# Exploring an antibody interface with Salmonella SpaM

The target is the surface presentation of antigens protein SpaM from Salmonella: MQAEEAAIVEQIAGLKLLLDTLRAENRQLSREEIYSLLRKQSIVRRQIKDLELQITQIQEKRDELEKKRQEYQEKSKYWLRKEGNYQRWIIRQKRLYIQREIQQEEAESEEII

The starting antibody Fv, numbered sequentially along each chain, is: VH: QVQLQESGPGLVAPSQSLSITCTVSGFSLTPYRDNWVRQPPGKGLEWLGMISKSGSTWYNSALKSRLSISKDNSKSQVFLKMNSLHTDDTARYYCARWKYYSLAYWGQGTTLTVSS VL: DIVLTQSPASLSASVGETVTITCRASGNVNYGLAWYQQKQGKSPQLLVYYIHFLADGVPSRFSGSGSGTQYSLKINSLQPDDFGSYYCQHNNYSSPTFGGGTKLEIK

The two are predicted to dock like this:
Amino acid sequence: MQAEEAAIVEQIAGLKLLLDTLRAENRQLSREEIYSLLRKQSIVRRQIKDLELQITQIQEKRDELEKKRQEYQEKSKYWLRKEGNYQRWIIRQKRLYIQREIQQEEAESEEII
Amino acid sequence: QVQLQESGPGLVAPSQSLSITCTVSGFSLTPYRDNWVRQPPGKGLEWLGMISKSGSTWYNSALKSRLSISKDNSKSQVFLKMNSLHTDDTARYYCARWKYYSLAYWGQGTTLTVSS
Amino acid sequence: DIVLTQSPASLSASVGETVTITCRASGNVNYGLAWYQQKQGKSPQLLVYYIHFLADGVPSRFSGSGSGTQYSLKINSLQPDDFGSYYCQHNNYSSPTFGGGTKLEIK
């Protein structure tokens, strides 16, 4: 994905440089020469647009995949938190139970002289 | 070719909500995603979030609980909402459009002051 | 999240000098790094995209380079119009963030 995108970006940069060389220079051009130059420019601009569309399509696919990855990560974090909360609740219930047993034993000891 | 312009309330009280609108105009061959960036006075740039062509959103993790980005394609508008404002939210807010994996088009920004 | 650390935070230089600004990433950002210029009181403007490609209208005296976690912006033969602030930014989905900025001032 990144290597393909980098190659497309390089192609666009090259075509933009080519487009710069197709500018009318400070000289008189015949009517036929002007039309030929405009036609070449139009072809290069179309090639740039096609490559820009390809990058947009690749990025849209990456957006979808990244959103799915984030959803899976959030689901995983949610389940880990729920398991942790349940484990903490179990430990607390055991601790409260033991504490009640100790209090009952202390109360029974105080009643004996 | 592409022009972006932010508009917002200018001055807002703390704990209130901010709503800023970015209006996009001009011919664009590859509208892709729009971003919000802010800059406190005398400080650097902070990315806030983005919205894709399809409407998916990503946010700065530190601000995610207070941010909402949406858009209205029929009006060519992108919206930023921020709740529970603090004086630290005083900044210039920019919208910017993504192209070539970078923020190629920026608006002029709109200043928000959060003050009693 | 990837943190970008720019250095120096500020830099004084004279017209005609060559300067280099660096951007260090906490993780690999290959081909996803851009540079922006912000003149006083203006919006940021894109200078370099995808590490080393110049944005439209940017003079060739600007150049970007780097790989892995080390990136730089070089400005040859400084012009008066080059003074302002410069920011790097990674463009990955995992929290695209800006560097802290480098203020380039006239000496």

Every structure here is a prediction, and every statement about binding is inferred from those structures rather than measured.

## The heavy-chain loops and light-chain CDR-L3

What happens when heavy-chain Y32W in CDR-H1 joins heavy-chain T57R in CDR-H2? The pair ranks worse than the starting design. Y32 lies against target T56, Q59 and E60, hydrogen bonding to D63 and the backbone of Q59 and E60, while T57 makes a backbone hydrogen bond to target K67. Tryptophan is bulkier and lacks tyrosine's hydroxyl, which may matter on this polar patch, but the variant cannot be placed reliably enough to tell.

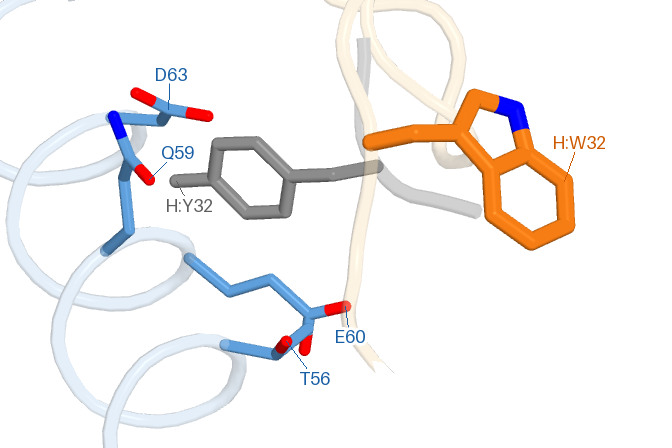
Heavy-chain Y32W is overlaid on the earlier pose near target T56, Q59, E60 and D63, with the old side chain gray, the new one orange and target residues blue. Only one of the repeated predictions is pictured each time, with dashes for its possible hydrogen bonds; some don't hold up in repeat predictions, and the text doesn't count them.

How do heavy-chain S52T and light-chain Y93R fare together? The calculation disfavors them and finds no dependable binding position. S52, in CDR-H2, only grazes target D63. Y93, in CDR-L3, rests along target R62, D63 and E66 and hydrogen bonds to D63. Arginine might suit those acids, but it gives up the ring and brings positive charge near R62.

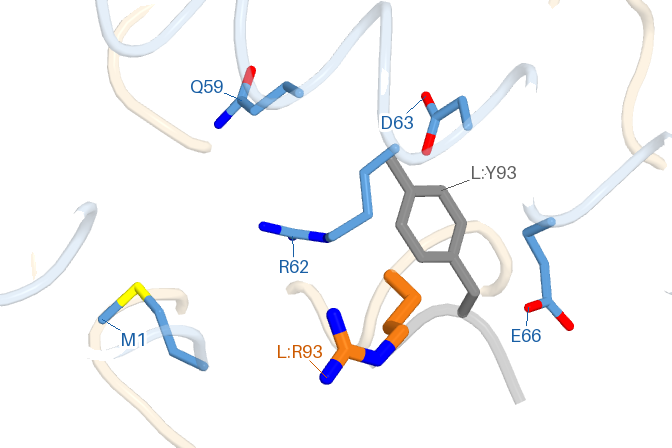
Light-chain Y93R is shown with target Q59, R62, D63 and E66.

What about introducing positive charges with heavy-chain T30K and Y100R? This step is predicted to weaken binding, and the new contacts are uncertain. T30 in CDR-H1 touches target E52. Y100 in CDR-H3 meets target I12 and E52 and hydrogen bonds to K16 and E52. Although E52 is acidic, greasy I12 and positive K16 may make poor neighbors for arginine.

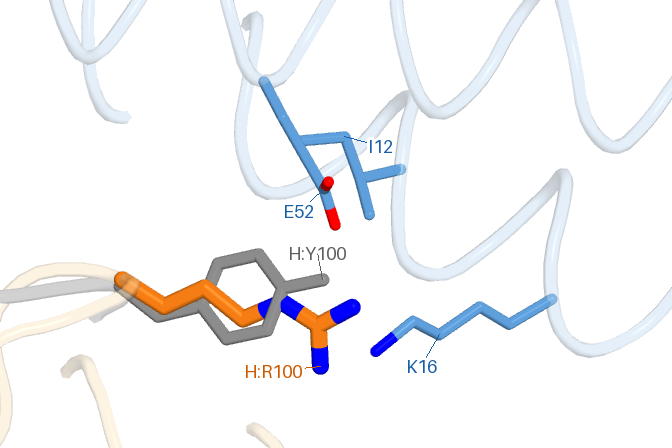
Heavy-chain Y100R is overlaid on the earlier pose beside target I12, K16 and E52.

How does CDR-H1 respond to heavy-chain L29I and R33A? The variant ranks worse, without a trustworthy pose. L29 contacts target K49, while R33 leans on target Q59 and forms a salt bridge with D63. Alanine cannot supply that charge pairing, a plausible cost, though the reshaped side chain at 29 could also contribute.

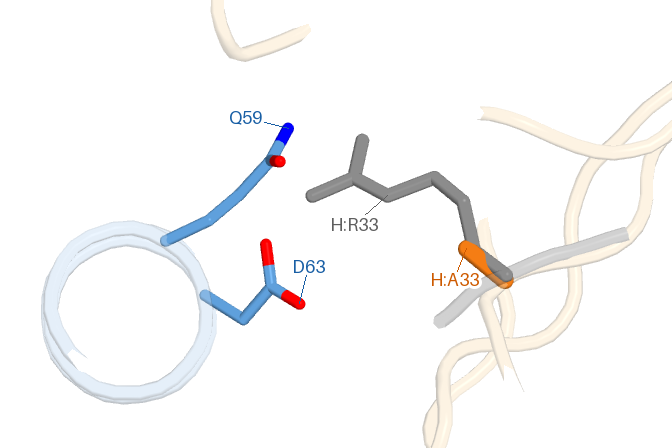
Heavy-chain R33A is overlaid on the earlier pose near target Q59 and D63.

What follows from heavy-chain Y32H and Y101R? Predicted binding weakens, so the starting design remains the parent sequence. Histidine is shorter than Y32 and may miss its polar partners. Y101, in CDR-H3, hydrogen bonds to target E5 and nestles against E5 and I55. Arginine could pair with E5 but might cover I55 less well, a guess that the unresolved pose cannot confirm.

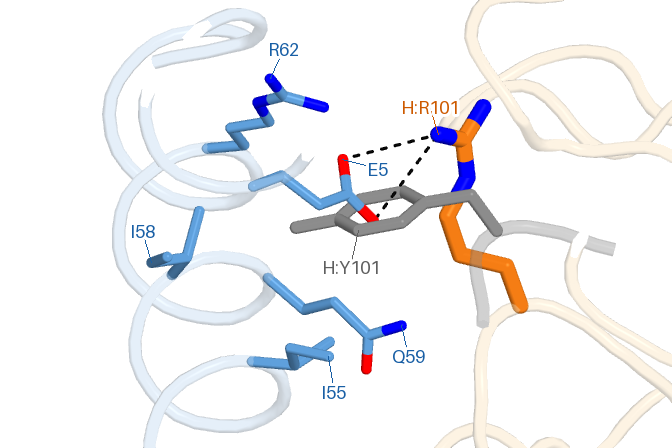
Heavy-chain Y101R appears with target E5, I55 and R62.

## CDR-H3 and the surrounding loops

What if two aromatic rings give way, through heavy-chain Y100V and light-chain F53N? The design ranks better and becomes the parent sequence. V100 loses tyrosine's hydrogen bonds to target K16 and E52 and only brushes E52, I55 and Q59. In CDR-L2, N53 lightly touches target V9, E10 and A13, where phenylalanine sat firmly. These thinner contacts do not explain the gain, though smaller side chains may let neighboring residues settle.

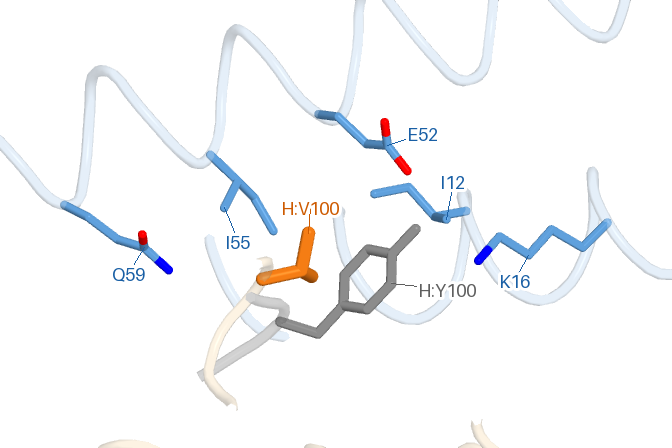
Heavy-chain Y100V is shown among target I12, K16, E52, I55 and Q59.

Building on that, what do heavy-chain S56N and K99L do? They are predicted to strengthen binding, and both are carried forward. N56 in CDR-H2 keeps serine's contact with target K67. In CDR-H3, K99 originally formed a salt bridge with target E52 but hardly reaches it in the parent sequence, whereas leucine sits against it. Heavy-chain K53 and S54 also gain hydrogen bonds to target E60. Closer seating of both loops may explain the improvement.

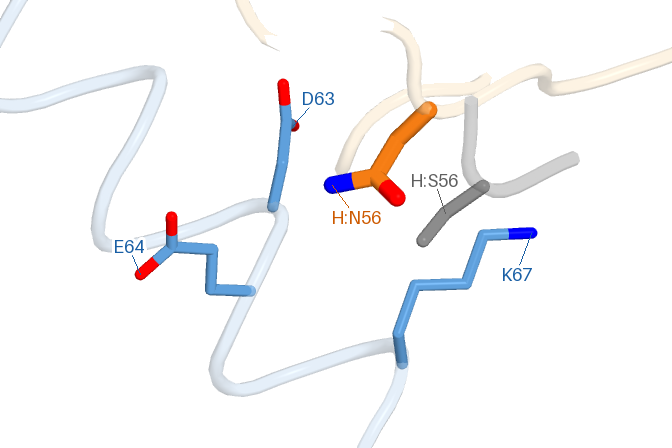
Heavy-chain S56N is shown near target D63, E64 and K67.

Does the same pattern hold for shrinking two tyrosines, with heavy-chain Y101S and light-chain Y31N? The calculation strongly disfavors this pair and cannot settle on a pose. In the parent sequence, Y101 covers target E5, V9 and I55 and hydrogen bonds to E5. Y31, in CDR-L1, contacts target Q2 and R62 and hydrogen bonds to R62. Serine probably leaves the hydrophobic V9 and I55 poorly covered, although its effect cannot be separated from that of Y31N.

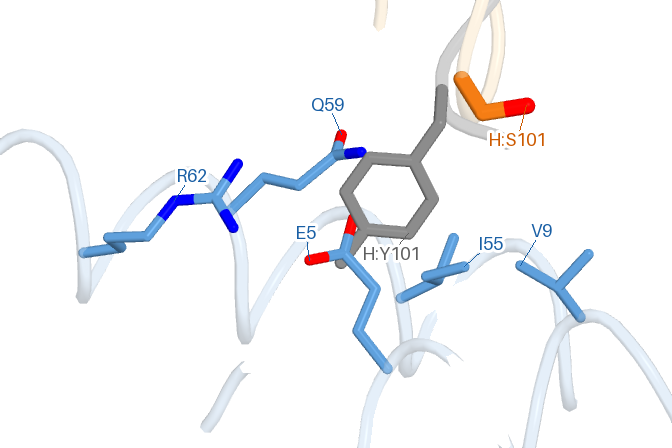
Heavy-chain Y101S appears with target E5, V9 and I55.

Suppose the ring stays, with heavy-chain Y101F alongside heavy-chain T57R? The result ranks worse. R57 retains the backbone hydrogen bond to target K67, though it places a positive side chain near that lysine. F101 still covers target E5, V9 and I55 but cannot hydrogen bond to E5. Heavy-chain V100 also loses touch with target V9, and light-chain N53 with target A13. The hydroxyl at 101 may therefore matter, but R57 could share the cost.

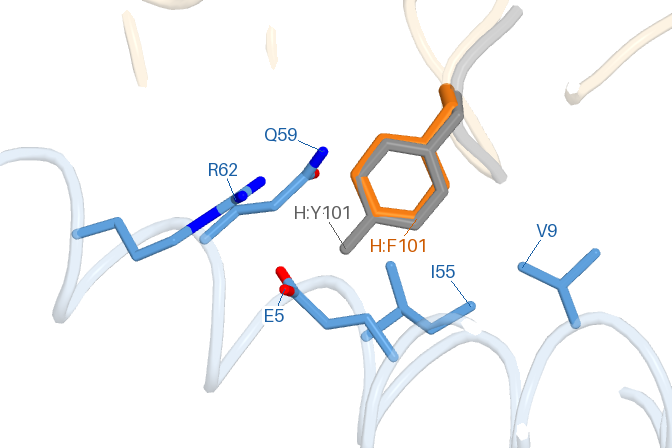
Heavy-chain Y101F is shown against target E5, V9 and I55.

## The light-chain tyrosines and heavy-chain CDR-H2

What comes of light-chain Y49V in the framework and Y50F in CDR-L2? Predicted binding falls sharply, and no reliable complex emerges. Both tyrosines rest on target V9, and Y50 also covers A6. Valine may be too short to reach this hydrophobic patch. Phenylalanine removes only a hydroxyl, and the parent sequence's contacts give no clear reason for that to matter.

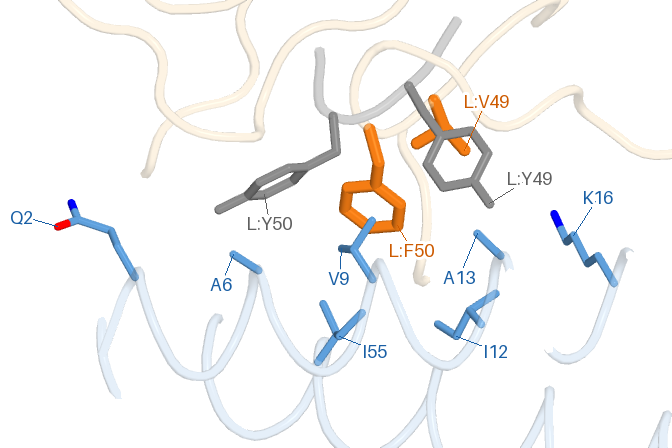
Light-chain Y50F and Y49V are shown near target A6, V9, I12 and A13.

How does the target's acidic stretch receive heavy-chain R33N and S54L? This step is disfavored by the calculation. R33 forms salt bridges with target E60 and D63 in the parent sequence, whereas N33 holds no lasting contact. L54 lies against target E60, D63 and E64 but loses serine's hydrogen bonds to E60. Heavy-chain K53 gains a salt bridge to E60, and heavy-chain S52 and N56 gain hydrogen bonds to D63, yet these apparently fail to compensate.

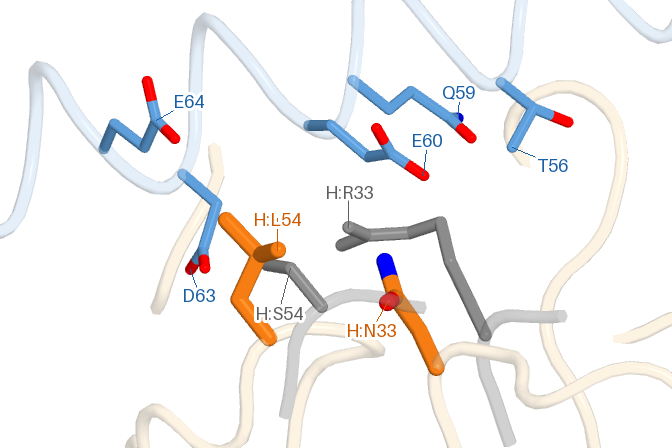
Heavy-chain S54L and R33N appear with target Q59, E60, D63 and E64.

Where do light-chain Y31H and Y50I lead? They rank far worse, with the antibody's placement left uncertain. Histidine may not reproduce Y31's hydrogen bond to target R62. Isoleucine stays hydrophobic, but its branched shape may cover target A6 and V9 less well than a flat ring. Neither replacement is tested alone.

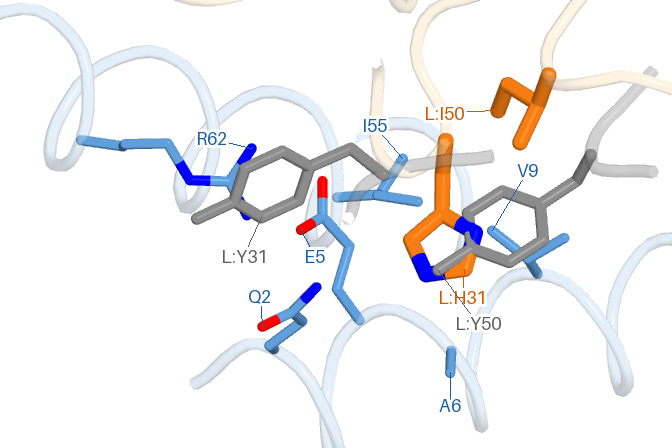
Light-chain Y31H and Y50I are shown with target Q2, A6, V9 and R62.

And heavy-chain W58F with light-chain Y31E? The calculation favors this pair, which enters the parent sequence. In CDR-H2, F58 keeps tryptophan's contacts with target D63, E66 and K67 and also reaches Q70, so a smaller ring seems sufficient. E31 loses the hydrogen bond to target R62 and only skims Q2 and R62. Its negative charge may suit that arginine, although no salt bridge appears. Light-chain Y93 gains a hydrogen bond to the R62 backbone, while heavy-chain K53 no longer rests against target E60. Evidently Y31 is dispensable in this combination.

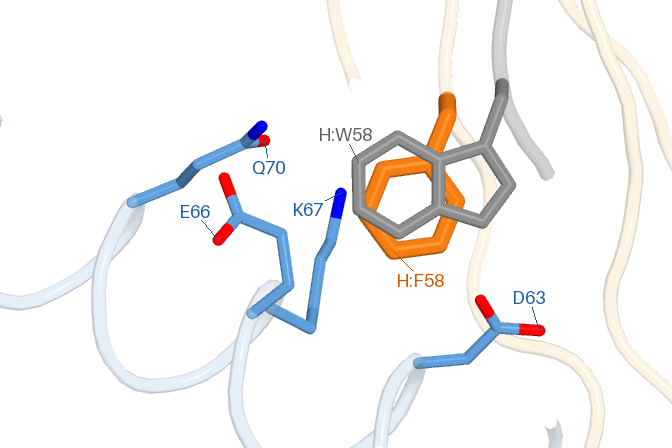
Heavy-chain W58F is shown beside target D63, E66, K67 and Q70.

## CDR-H2 with light-chain CDR-L2 and CDR-L3

What happens with heavy-chain F58T and light-chain Y50F? Binding is predicted to weaken greatly, and the pose becomes unreliable. Threonine probably cannot span target D63, E66, K67 and Q70 as the ring does. Y50, over target A6 and V9, has again been replaced in a heavily disfavored pair, which suggests keeping it without proving it responsible.

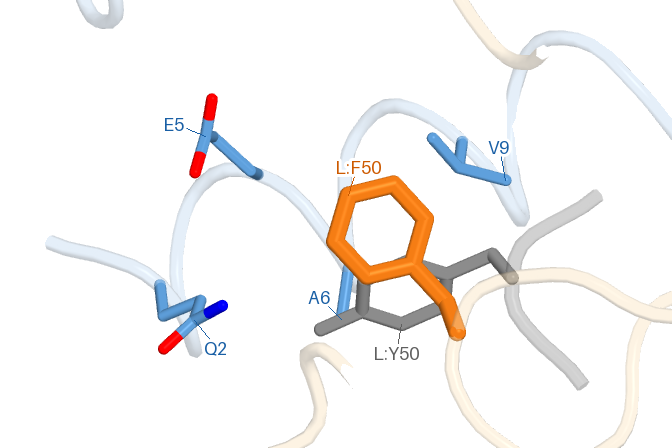
Light-chain Y50F appears near target Q2, E5, A6 and V9.

How do the polar replacements heavy-chain S54N and light-chain N53R compare with the parent sequence? They rank much worse, and the antibody shifts on the target. N54 hydrogen bonds to target E64 instead of E60, while R53 contacts target E10 instead of A13. Heavy-chain V100 gains contacts with target I55 and Q59, but heavy-chain R33, S52 and K53 lose contacts with Q59, D63 and E60, respectively. The longer side chains may draw the loops out of register.

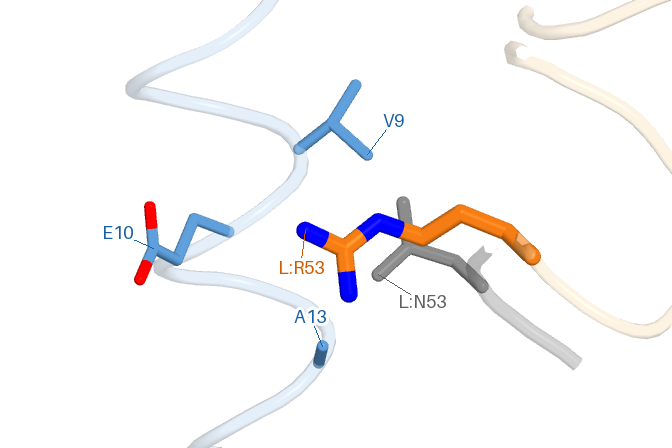
Light-chain N53R is shown with target V9, E10 and A13.

What is the effect of heavy-chain S52Y with light-chain Y93F? The pair is strongly disfavored. Y52 spreads over target T56, E60 and D63 and hydrogen bonds to D63. F93 still touches target R62 and E66 but loses tyrosine's hydrogen bonds to Q59, D63 and the backbone of R62 and D63. Heavy-chain K53 and S54 lose their backbone hydrogen bonds to target E60, although heavy-chain N56 gains bonds to E60 and E64. Crowding at 52 and the missing hydroxyl at 93 are both plausible causes.

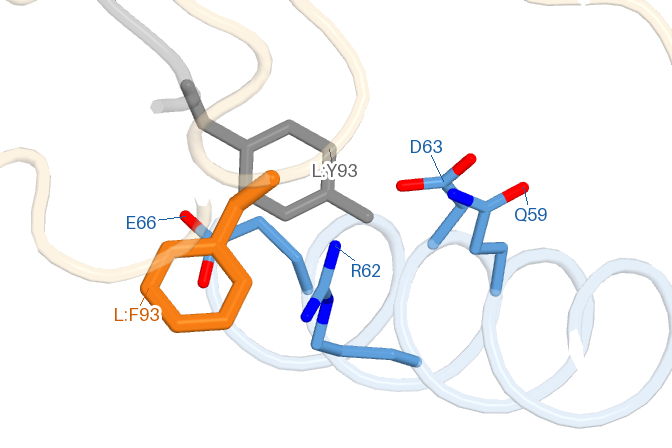
Light-chain Y93F is shown against target Q59, R62, D63 and E66.

## What the predictions favor on SpaM

The best design carries heavy-chain S56N, W58F, K99L and Y100V with light-chain Y31E and F53N. It ranks far better than the start, with a moderately confident predicted interface.

Its sequence is: VH: QVQLQESGPGLVAPSQSLSITCTVSGFSLTPYRDNWVRQPPGKGLEWLGMISKSGNTFYNSALKSRLSISKDNSKSQVFLKMNSLHTDDTARYYCARWLVYSLAYWGQGTTLTVSS VL: DIVLTQSPASLSASVGETVTITCRASGNVNEGLAWYQQKQGKSPQLLVYYIHNLADGVPSRFSGSGSGTQYSLKINSLQPDDFGSYYCQHNNYSSPTFGGGTKLEIK

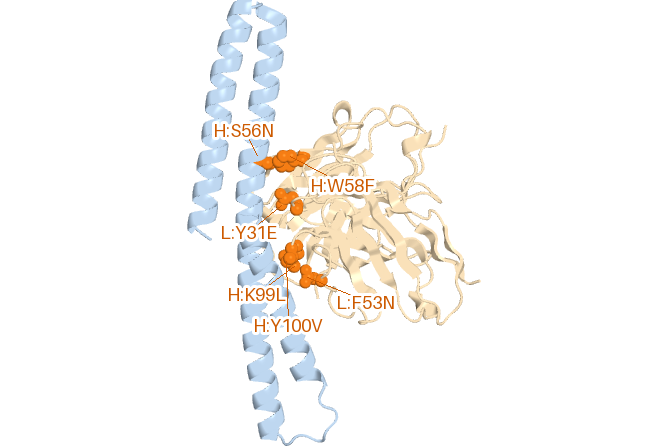
The whole final complex shows the target in pale blue and the antibody in pale orange, with side chains changed from the start as orange spheres.

Because the replacements come in pairs, single-position preferences remain inferences. On the target's helical patch around E5, A6, V9 and I55, the predictions favor tyrosines at light-chain 49 and 50 and heavy-chain 101, whose hydroxyl reaches E5. Nearby, they favor compact, uncharged residues: heavy-chain L99 and V100 by target E52, and light-chain N53 by target A13.

Along target Q59 to Q70, the favored design pairs heavy-chain R33 with D63, keeps small serines at heavy-chain 52 and 54 beside D63 and E60, and lays heavy-chain F58 across D63 to Q70. Light-chain Y93 supplies both a ring and hydrogen bonds, light-chain 31 accepts glutamate near R62, and heavy-chain Y32 is best left in place.

The predictions argue against enlarging those serines, neutralizing heavy-chain R33, or removing the hydroxyl from heavy-chain Y101 or light-chain Y50 or Y93. They also caution against adding arginine simply because the target is rich in acids, since every pair that introduces one ranks worse.